# Substitutions in a nanobody against a Clostridiales bacterium ATPase

Target, an ATPase from Clostridiales bacterium: MKVRKRNGSIQAFSIDKIRLTLECISDDLNQPLTGSDLSLLTEEIERKVIQTGKSIIDSAEIKKIVVEVLEKLGFKRIAKAYDEFDKSKY

Starting nanobody, numbered sequentially along the chain: QVQLQESGGGVVGPGGSLRLACAFSGRISRIRLFAWFRQTPGEERDFVAAIYTRYGTTSYGDFVEGRFTITRDNAKNTVNLQMNFLKPEDTADYYCAAGRYVLSPDQAEYWGQGTQVTVSS

Backbone model:
């Protein structure tokens, strides 16, 4: 499975990059995720990405999946921070 | 601030191995990720690998295909890249980077000077 980035480039899907991003965001918020939380989140996110059935998925769709999973599992502050991740223009 | 110095580059034949090291020093308390990038002339820097300082989680660029391993040596204050089964397309300048979010070049807060890896065909 491939990911189309916002600049149009194509890269392989990597759940590890999502895990690293979650670790960084949760630390920045002083709400560190446990190893169990990270495993549960990354397993659910990967499952939903695969369930799209797409060979190439937009990075924006992956972000929506990540935010949705975080909200469903009760991590609303982290979900908001993840959604805002690329707000360098603010 | 934070200083990064790469070493270990050189010339090797196809299928060979090299081990790059990135020595870090300075105020690293705000550094969450160390990463390796590589660059060929006329192209943007490509993500090679990253390691999270607190959790040790790693991630690799898709072209790595299990051939490289990033590790951290806390005793030596280095971040290392073991590169195995090298291919001519791995020929590039390799850069160490650091910051809070370093999964693309635009996010790096600190860069080393680079070390050249040449895989002769």
């Amino acid at each position: 499975m491939k990911v189309r980035k916002r600049n149009g480039s194509i890269q392989a899907f990597s759940i590890d990059k999502i895990r690293l991003t979650l670790e960084c965001i949760s630390d920045d918020l002083n709400q560190p995720l446990t190893g169990s939380d990270l495993s549960l989140l990354t397993e659910e996110i990967e499952r939903k990405v695969i369930q799209t059935g797409k060979s190439i998925i937009d990075s924006a769709e992956i972000k929506k999946i990540v935010v949705e999973v975080l909200e469903k599992l009760g991590f609303k502050r982290i979900a908001k921070a993840y959604d805002e991740f690329d707000k360098s223009k603010y | 601030q934070v200083q990064l110095q790469e070493s270990g580059g050189g010339v090797v034949g196809p299928g060979g191995s090299l081990r790059l090291a990135c020595a870090f020093s300075g105020r690293i308390s705000r550094i969450r990720l160390f990463a390796w990038f590589r660059q060929t002339p006329g192209e943007e820097r490509d993500f090679v690998a990253a390691i999270y300082t607190r959790y040790g989680t790693t991630s690799y660029g898709d072209f790595v295909e299990g051939r490289f391993t990033i590790t951290r040596d806390n005793a030596k204050n280095t971040v290392n890249l073991q590169m195995n089964f090298l291919k001519p397309e791995d020929t590039a300048d390799y850069y160490c980077a650091a910051g809070r979010y370093v999964l693309s070049p635009d996010q790096a807060e600190y860069w080393g000077q680079g070390t050249q890896v040449t895989v002769s065909s």

All structures and effects of sequence changes here were inferred from a prediction model rather than measured.

## Round 1: Y52M+L103G

Status of Y52M+L103G: predicted affinity fell far below the starting design's. In CDR2, Y52 had rested against target L20, E23 and C24 and hydrogen-bonded to D27, while L103 in CDR3 had leaned on target K17. The variant could not be placed reliably, and either loss might have been responsible. The starting design remained the parent sequence.

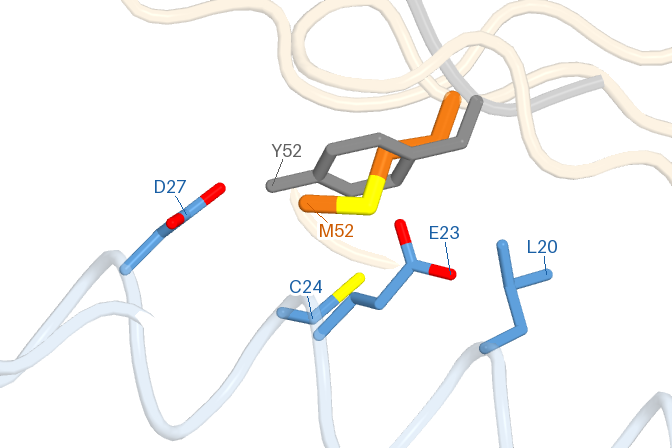
Y52M, with the old side chain in gray, the new one in orange, and target L20, E23, C24 and D27 in blue. These views use one predicted model apiece and draw its polar contacts as dashes; a bond that most other predictions lack is treated as absent in the text.

## Round 2: Y52H+D106Y

According to the prediction, Y52H+D106Y bound better than the parent sequence. Histidine, a smaller ring that can still donate a hydrogen bond, gave up target L20 but kept E23, C24 and the bond to D27. Binder Y55 moved its hydrogen bond from target D27 to S26 and reached L38. In CDR3, D106 had lacked a steady partner, and Y106 only grazed target Y90. Neither substitution could be credited alone, and both were carried forward.

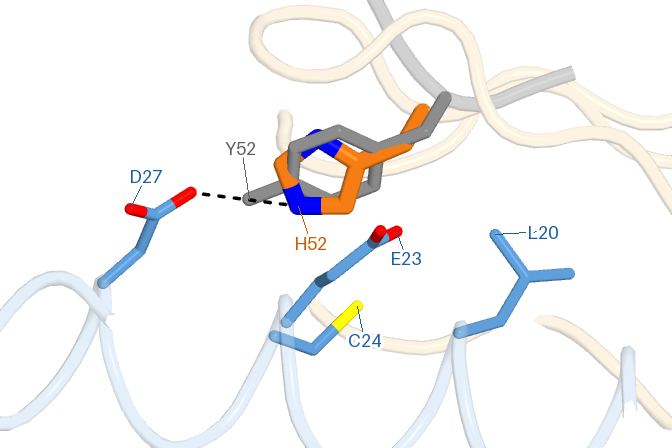
Y52H beside target L20, E23, C24 and D27.

## Round 3: S59G

In this model, S59G appeared to leave the nanobody worse at binding. This CDR2 serine had only brushed target S14, D16, K17 and L20, and glycine was similarly marginal. New hydrogen bonds formed elsewhere, but binder H52 lost its bond to target D27, and both H52 and Y55 came away from target E23. Glycine's flexibility may have unsettled the loop, and S59 stayed.

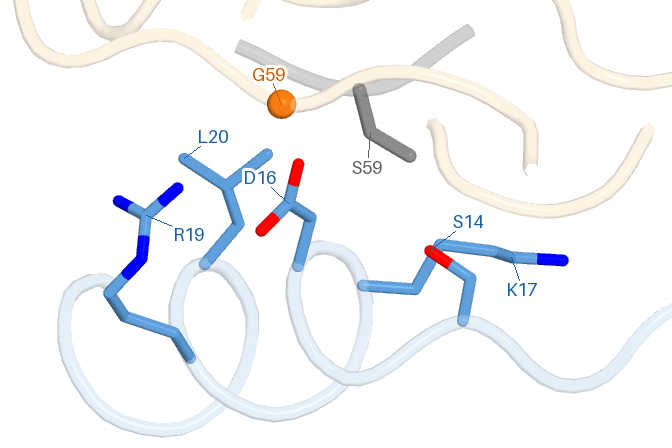
S59G near target S14, D16, K17, R19 and L20.

## Round 4: H52K

Introducing H52K gave a steep decline in predicted binding. Histidine had lain against target E23 and C24 while bonding to D27; lysine produced no trustworthy complex and was dropped. Although two acidic residues were nearby, a positive charge on a flexible chain apparently could not replace a ring.

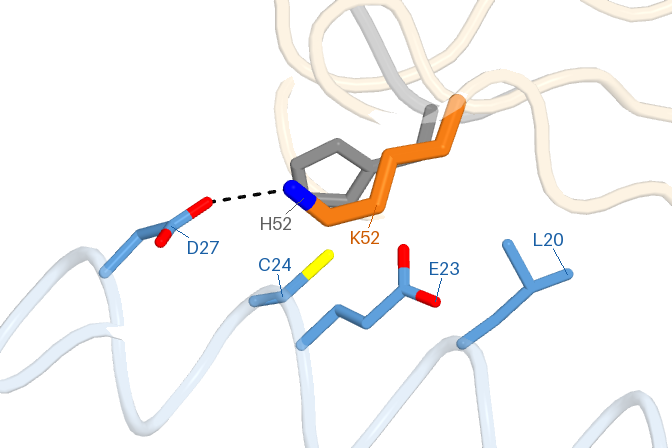
H52K with target L20, E23, C24 and D27.

## Round 5: T57S

Status of T57S: predicted affinity improved over the parent sequence. Serine kept this CDR2 position's hydrogen bond to target E23 but shed threonine's close contacts with R19, L20 and E23. Those losses did not explain the gain, although removing the methyl group may have let the hydroxyl sit more comfortably. T57S joined the parent sequence.

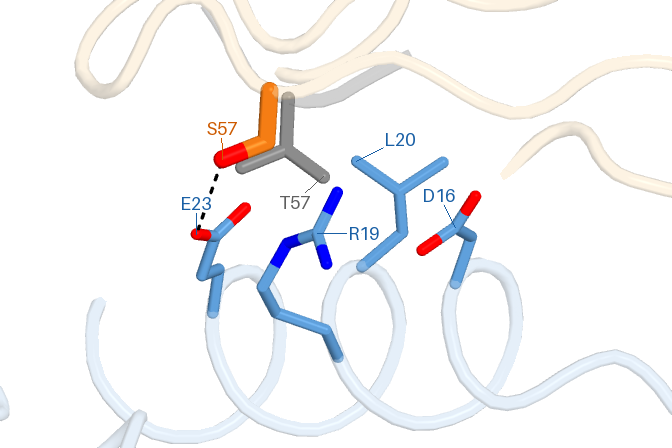
T57S among target D16, R19, L20 and E23.

## Round 6: S57Y+L103F

The prediction had S57Y+L103F binding far worse than the parent sequence. Aromatic rings replaced both the serine bonded to target E23 and the leucine against target K17, and no dependable arrangement emerged. Crowding at either site was plausible, and the pair was discarded.

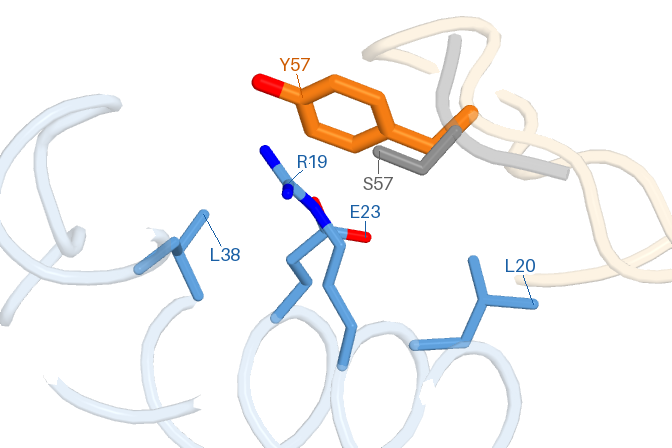
S57Y alongside target R19, L20, E23 and L38.

## Round 7: L103Y

In this model, L103Y left the nanobody much worse at binding, with no clear placement on the target. Leucine had probably used the hydrocarbon stretch of target K17, since lysine offers a nonpolar surface below its charged tip. A larger, flat ring seemed a poor replacement, so L103 stayed.

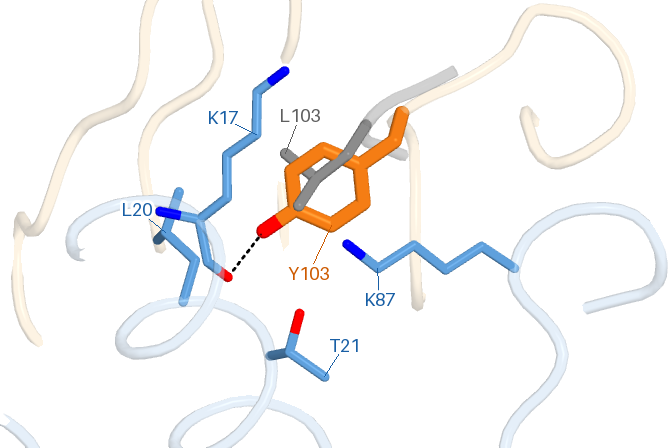
L103Y near target K17, L20, T21 and K87.

## Round 8: L103V

Introducing L103V brought a large drop in computed binding. Valine lost the contact with target K17 and found no lasting alternative. It is hydrophobic too, but shorter and branched closer to the backbone, which suggested that leucine's reach and shape mattered. The parent sequence was kept.

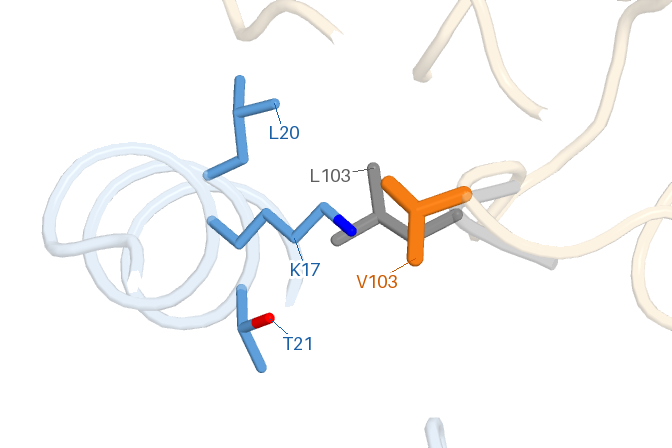
L103V with target K17, L20 and T21.

## Round 9: S57K+S59D

Status of S57K+S59D: modelled affinity diminished sharply versus the parent sequence. Binder S57 had bonded to target E23, and S59 by now sat against target D16 and L20. Lysine may have been too long, or aspartate repelled by D16, but the complex was too uncertain to tell. Neither was kept.

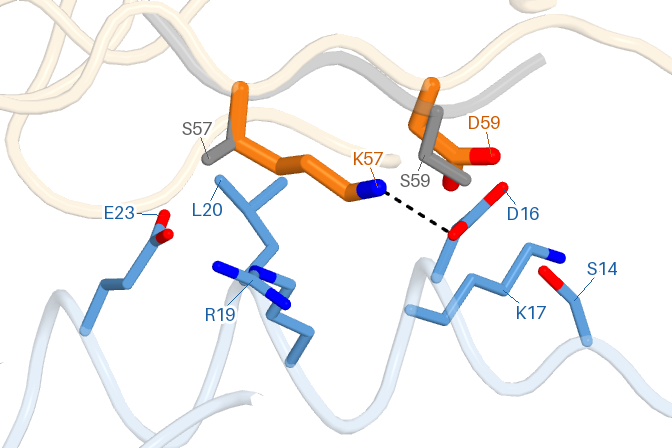
S57K+S59D amid target S14, D16, K17, R19, L20 and E23.

## Round 10: I31V+S57T

According to the prediction, I31V+S57T bound worse than the parent sequence. Position 31 in CDR1 had no steady target partner with either residue. Threonine kept the bond to target E23 and again nestled against R19, L20 and E23. The result echoed round 5, where threonine's extra contact had also accompanied weaker predicted binding, though I31V could have contributed. Both were set aside.

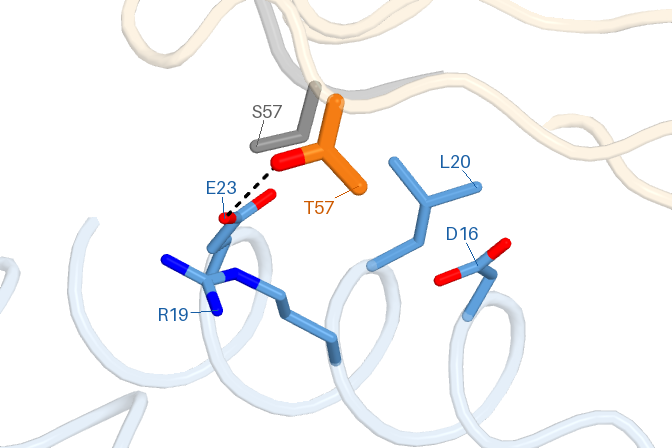
S57T beside target D16, R19, L20 and E23.

## Round 11: S57R+T58K

In this model, S57R+T58K appeared to make the nanobody a far poorer binder. Before the change, S57 had bonded to target E23 and the backbone of binder T58 to target R19; afterward there was no credible docking. Two long cationic side chains may have crowded the site or been repelled by R19. The parent sequence stood.

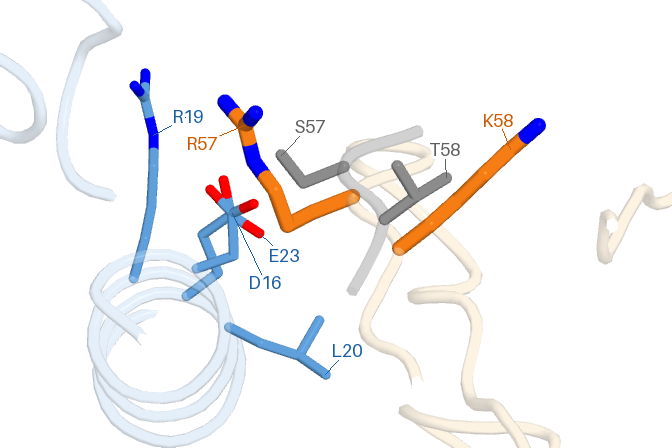
S57R+T58K with target D16, R19, L20 and E23.

## Round 12: H52S+Y55R

Introducing H52S+Y55R produced a decline in predicted binding. Serine bonded to target E23, whereas histidine had bonded to D27. Arginine gave up tyrosine's contacts with target S26 and L38, forming salt bridges to E23 and D27 and a hydrogen bond to the target's L33 backbone. Meanwhile, binder R54 lost its bridge to target D27, and binder Y101 traded target T21 for I25 and D28. The new interactions seemed to come at the expense of existing ones, and the pair was dropped.

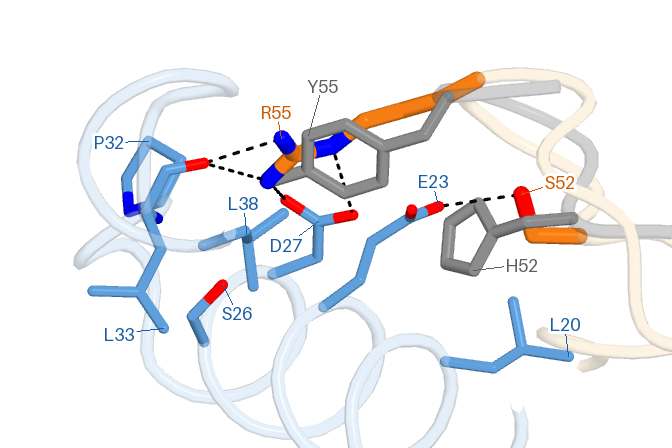
H52S+Y55R among target L20, E23, S26, D27, L33 and L38.

## Round 13: S104Q

Status of S104Q: computed affinity diminished versus the parent sequence. This CDR3 serine had made no consistent contact, and the longer glutamine merely skimmed target K5. The contacts did not account for the decline, and S104 was retained.

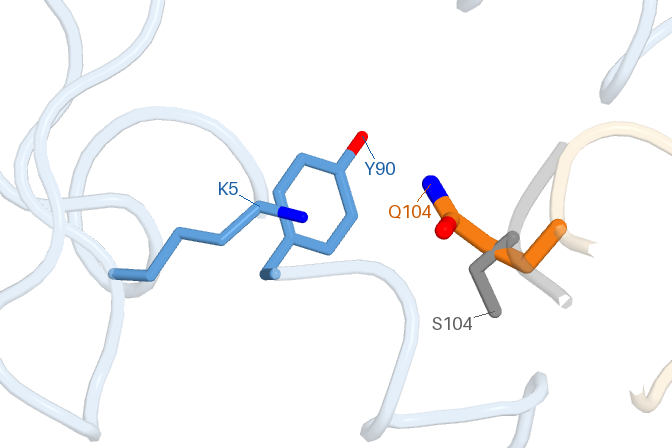
S104Q near target K5 and Y90.

## Round 14: Y55Q+Y101I

The Y55Q+Y101I variant was predicted to bind worse than the parent sequence. Glutamine stayed against target E23 but exchanged S26 and L38 for a bond to the target's L33 backbone. In CDR3, isoleucine preserved the nonpolar contacts with target C24 and F85 but lost T21, which tyrosine had both touched and hydrogen-bonded. Either missing tyrosine could have mattered, and both stayed in the parent sequence.

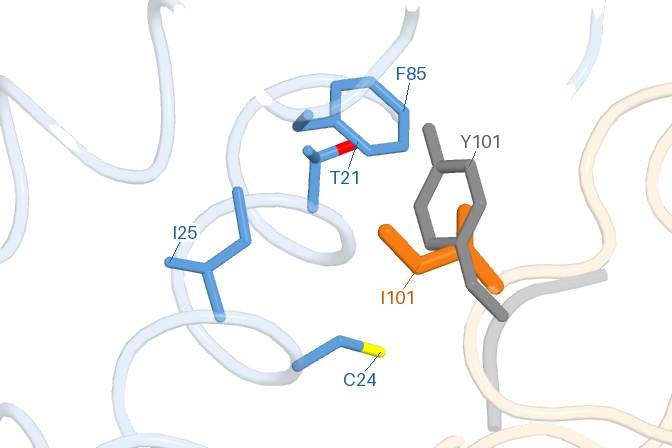
Y101I with target T21, C24, I25 and F85.

## Round 15: S59L

In this model, S59L appeared to leave the nanobody better at binding. Leucine kept serine's contacts with target D16 and L20 and added K17, while binder L33 and H52 also closed in on target L20. Better burial of this nonpolar patch probably outweighed the losses: binder F47 left target K17, and the hydrogen bonds from H52 to target D27 and from Y55 to target S26 disappeared. S59L was carried forward.

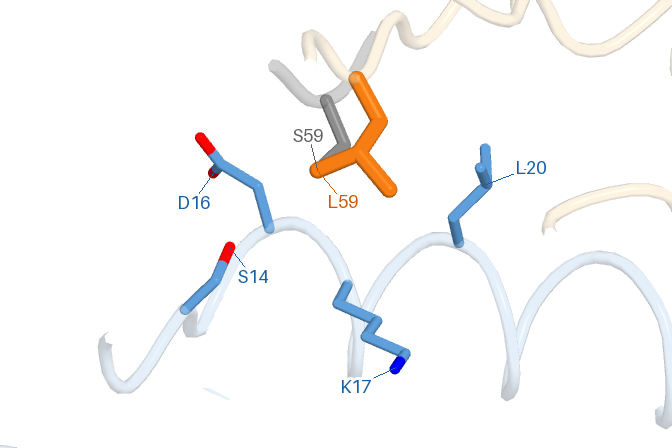
S59L beside target S14, D16, K17 and L20.

## Round 16: R54V+S57M

Introducing R54V+S57M led to a severe decline in predicted binding, with no reliable complex. In CDR2, R54 had lain along target D27 and P32 and formed a salt bridge with D27. Valine could not supply that charge, nor methionine the hydroxyl that S57 had offered target E23. Their effects could not be separated, and neither was kept.

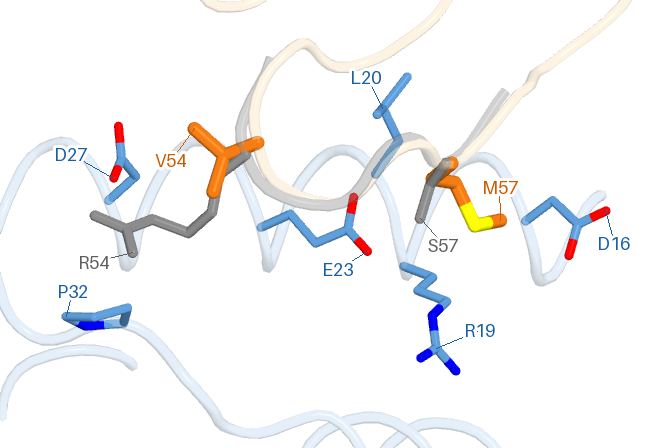
R54V+S57M with target D16, R19, L20, E23, D27 and P32.

## Round 17: Y55R

Status of Y55R: predicted affinity stayed about level with the parent sequence. Arginine kept tyrosine's contact with target E23 and its bond to the target's L33 backbone, lost L38, and bridged to D27. Among other shifts, binder R32 lost its own bridge to D27, so the exchanges may have cancelled out. This hinted that H52S had been the costlier change in round 12, although the parent sequence had changed since. Y55 stayed.

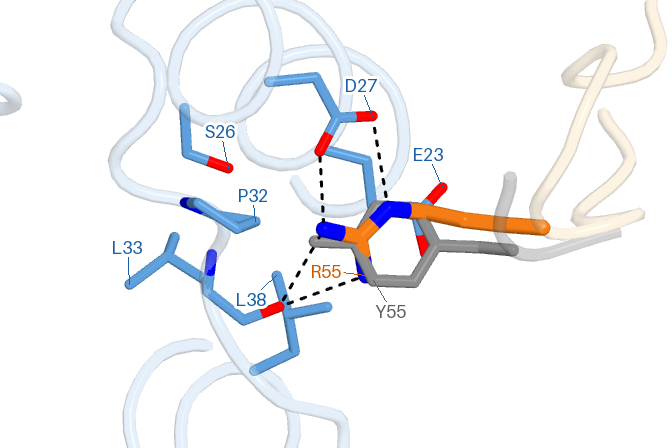
Y55R among target E23, S26, D27, P32, L33 and L38.

## What the predictions favored

The best design came from round 15 and carried Y52H+T57S+S59L+D106Y: QVQLQESGGGVVGPGGSLRLACAFSGRISRIRLFAWFRQTPGEERDFVAAIHTRYGSTLYGDFVEGRFTITRDNAKNTVNLQMNFLKPEDTADYYCAAGRYVLSPYQAEYWGQGTQVTVSS

It was predicted to bind far better than the starting nanobody, with moderate confidence in the modelled interface.

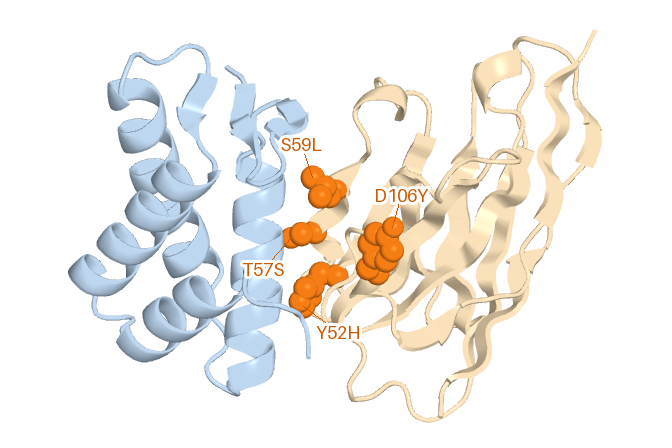
The final complex, with the target in pale blue, the binder in pale orange, and side chains that differ from the start as orange spheres.

Along the target helix bearing D16, K17 and L20, the predictions favored medium-sized aliphatic side chains. Binder L59 covered all three residues, binder L33 met target L20 and C24, and binder L103 rested on K17. Binder Y101 supplied a ring and a hydrogen bond at the patch formed by target T21, C24 and F85.

At the acidic stretch, the favored design paired binder R32 with target D27 and D28, and binder R54 with D27. Around target E23, it had a ring at binder position 52 and a small hydroxyl at 57, where serine beat threonine. Position 55 accepted tyrosine or arginine, with no predicted gain from the extra charge.

The predictions argued against lysine at binder position 52, glycine at 59, valine or tyrosine at 103, and glutamine at 104. Every variant with a large residue at 57 also fared far worse, though each carried a second substitution. Overall, they favored well-fitted leucines beside a compact polar site over simply adding bulk or positive charge.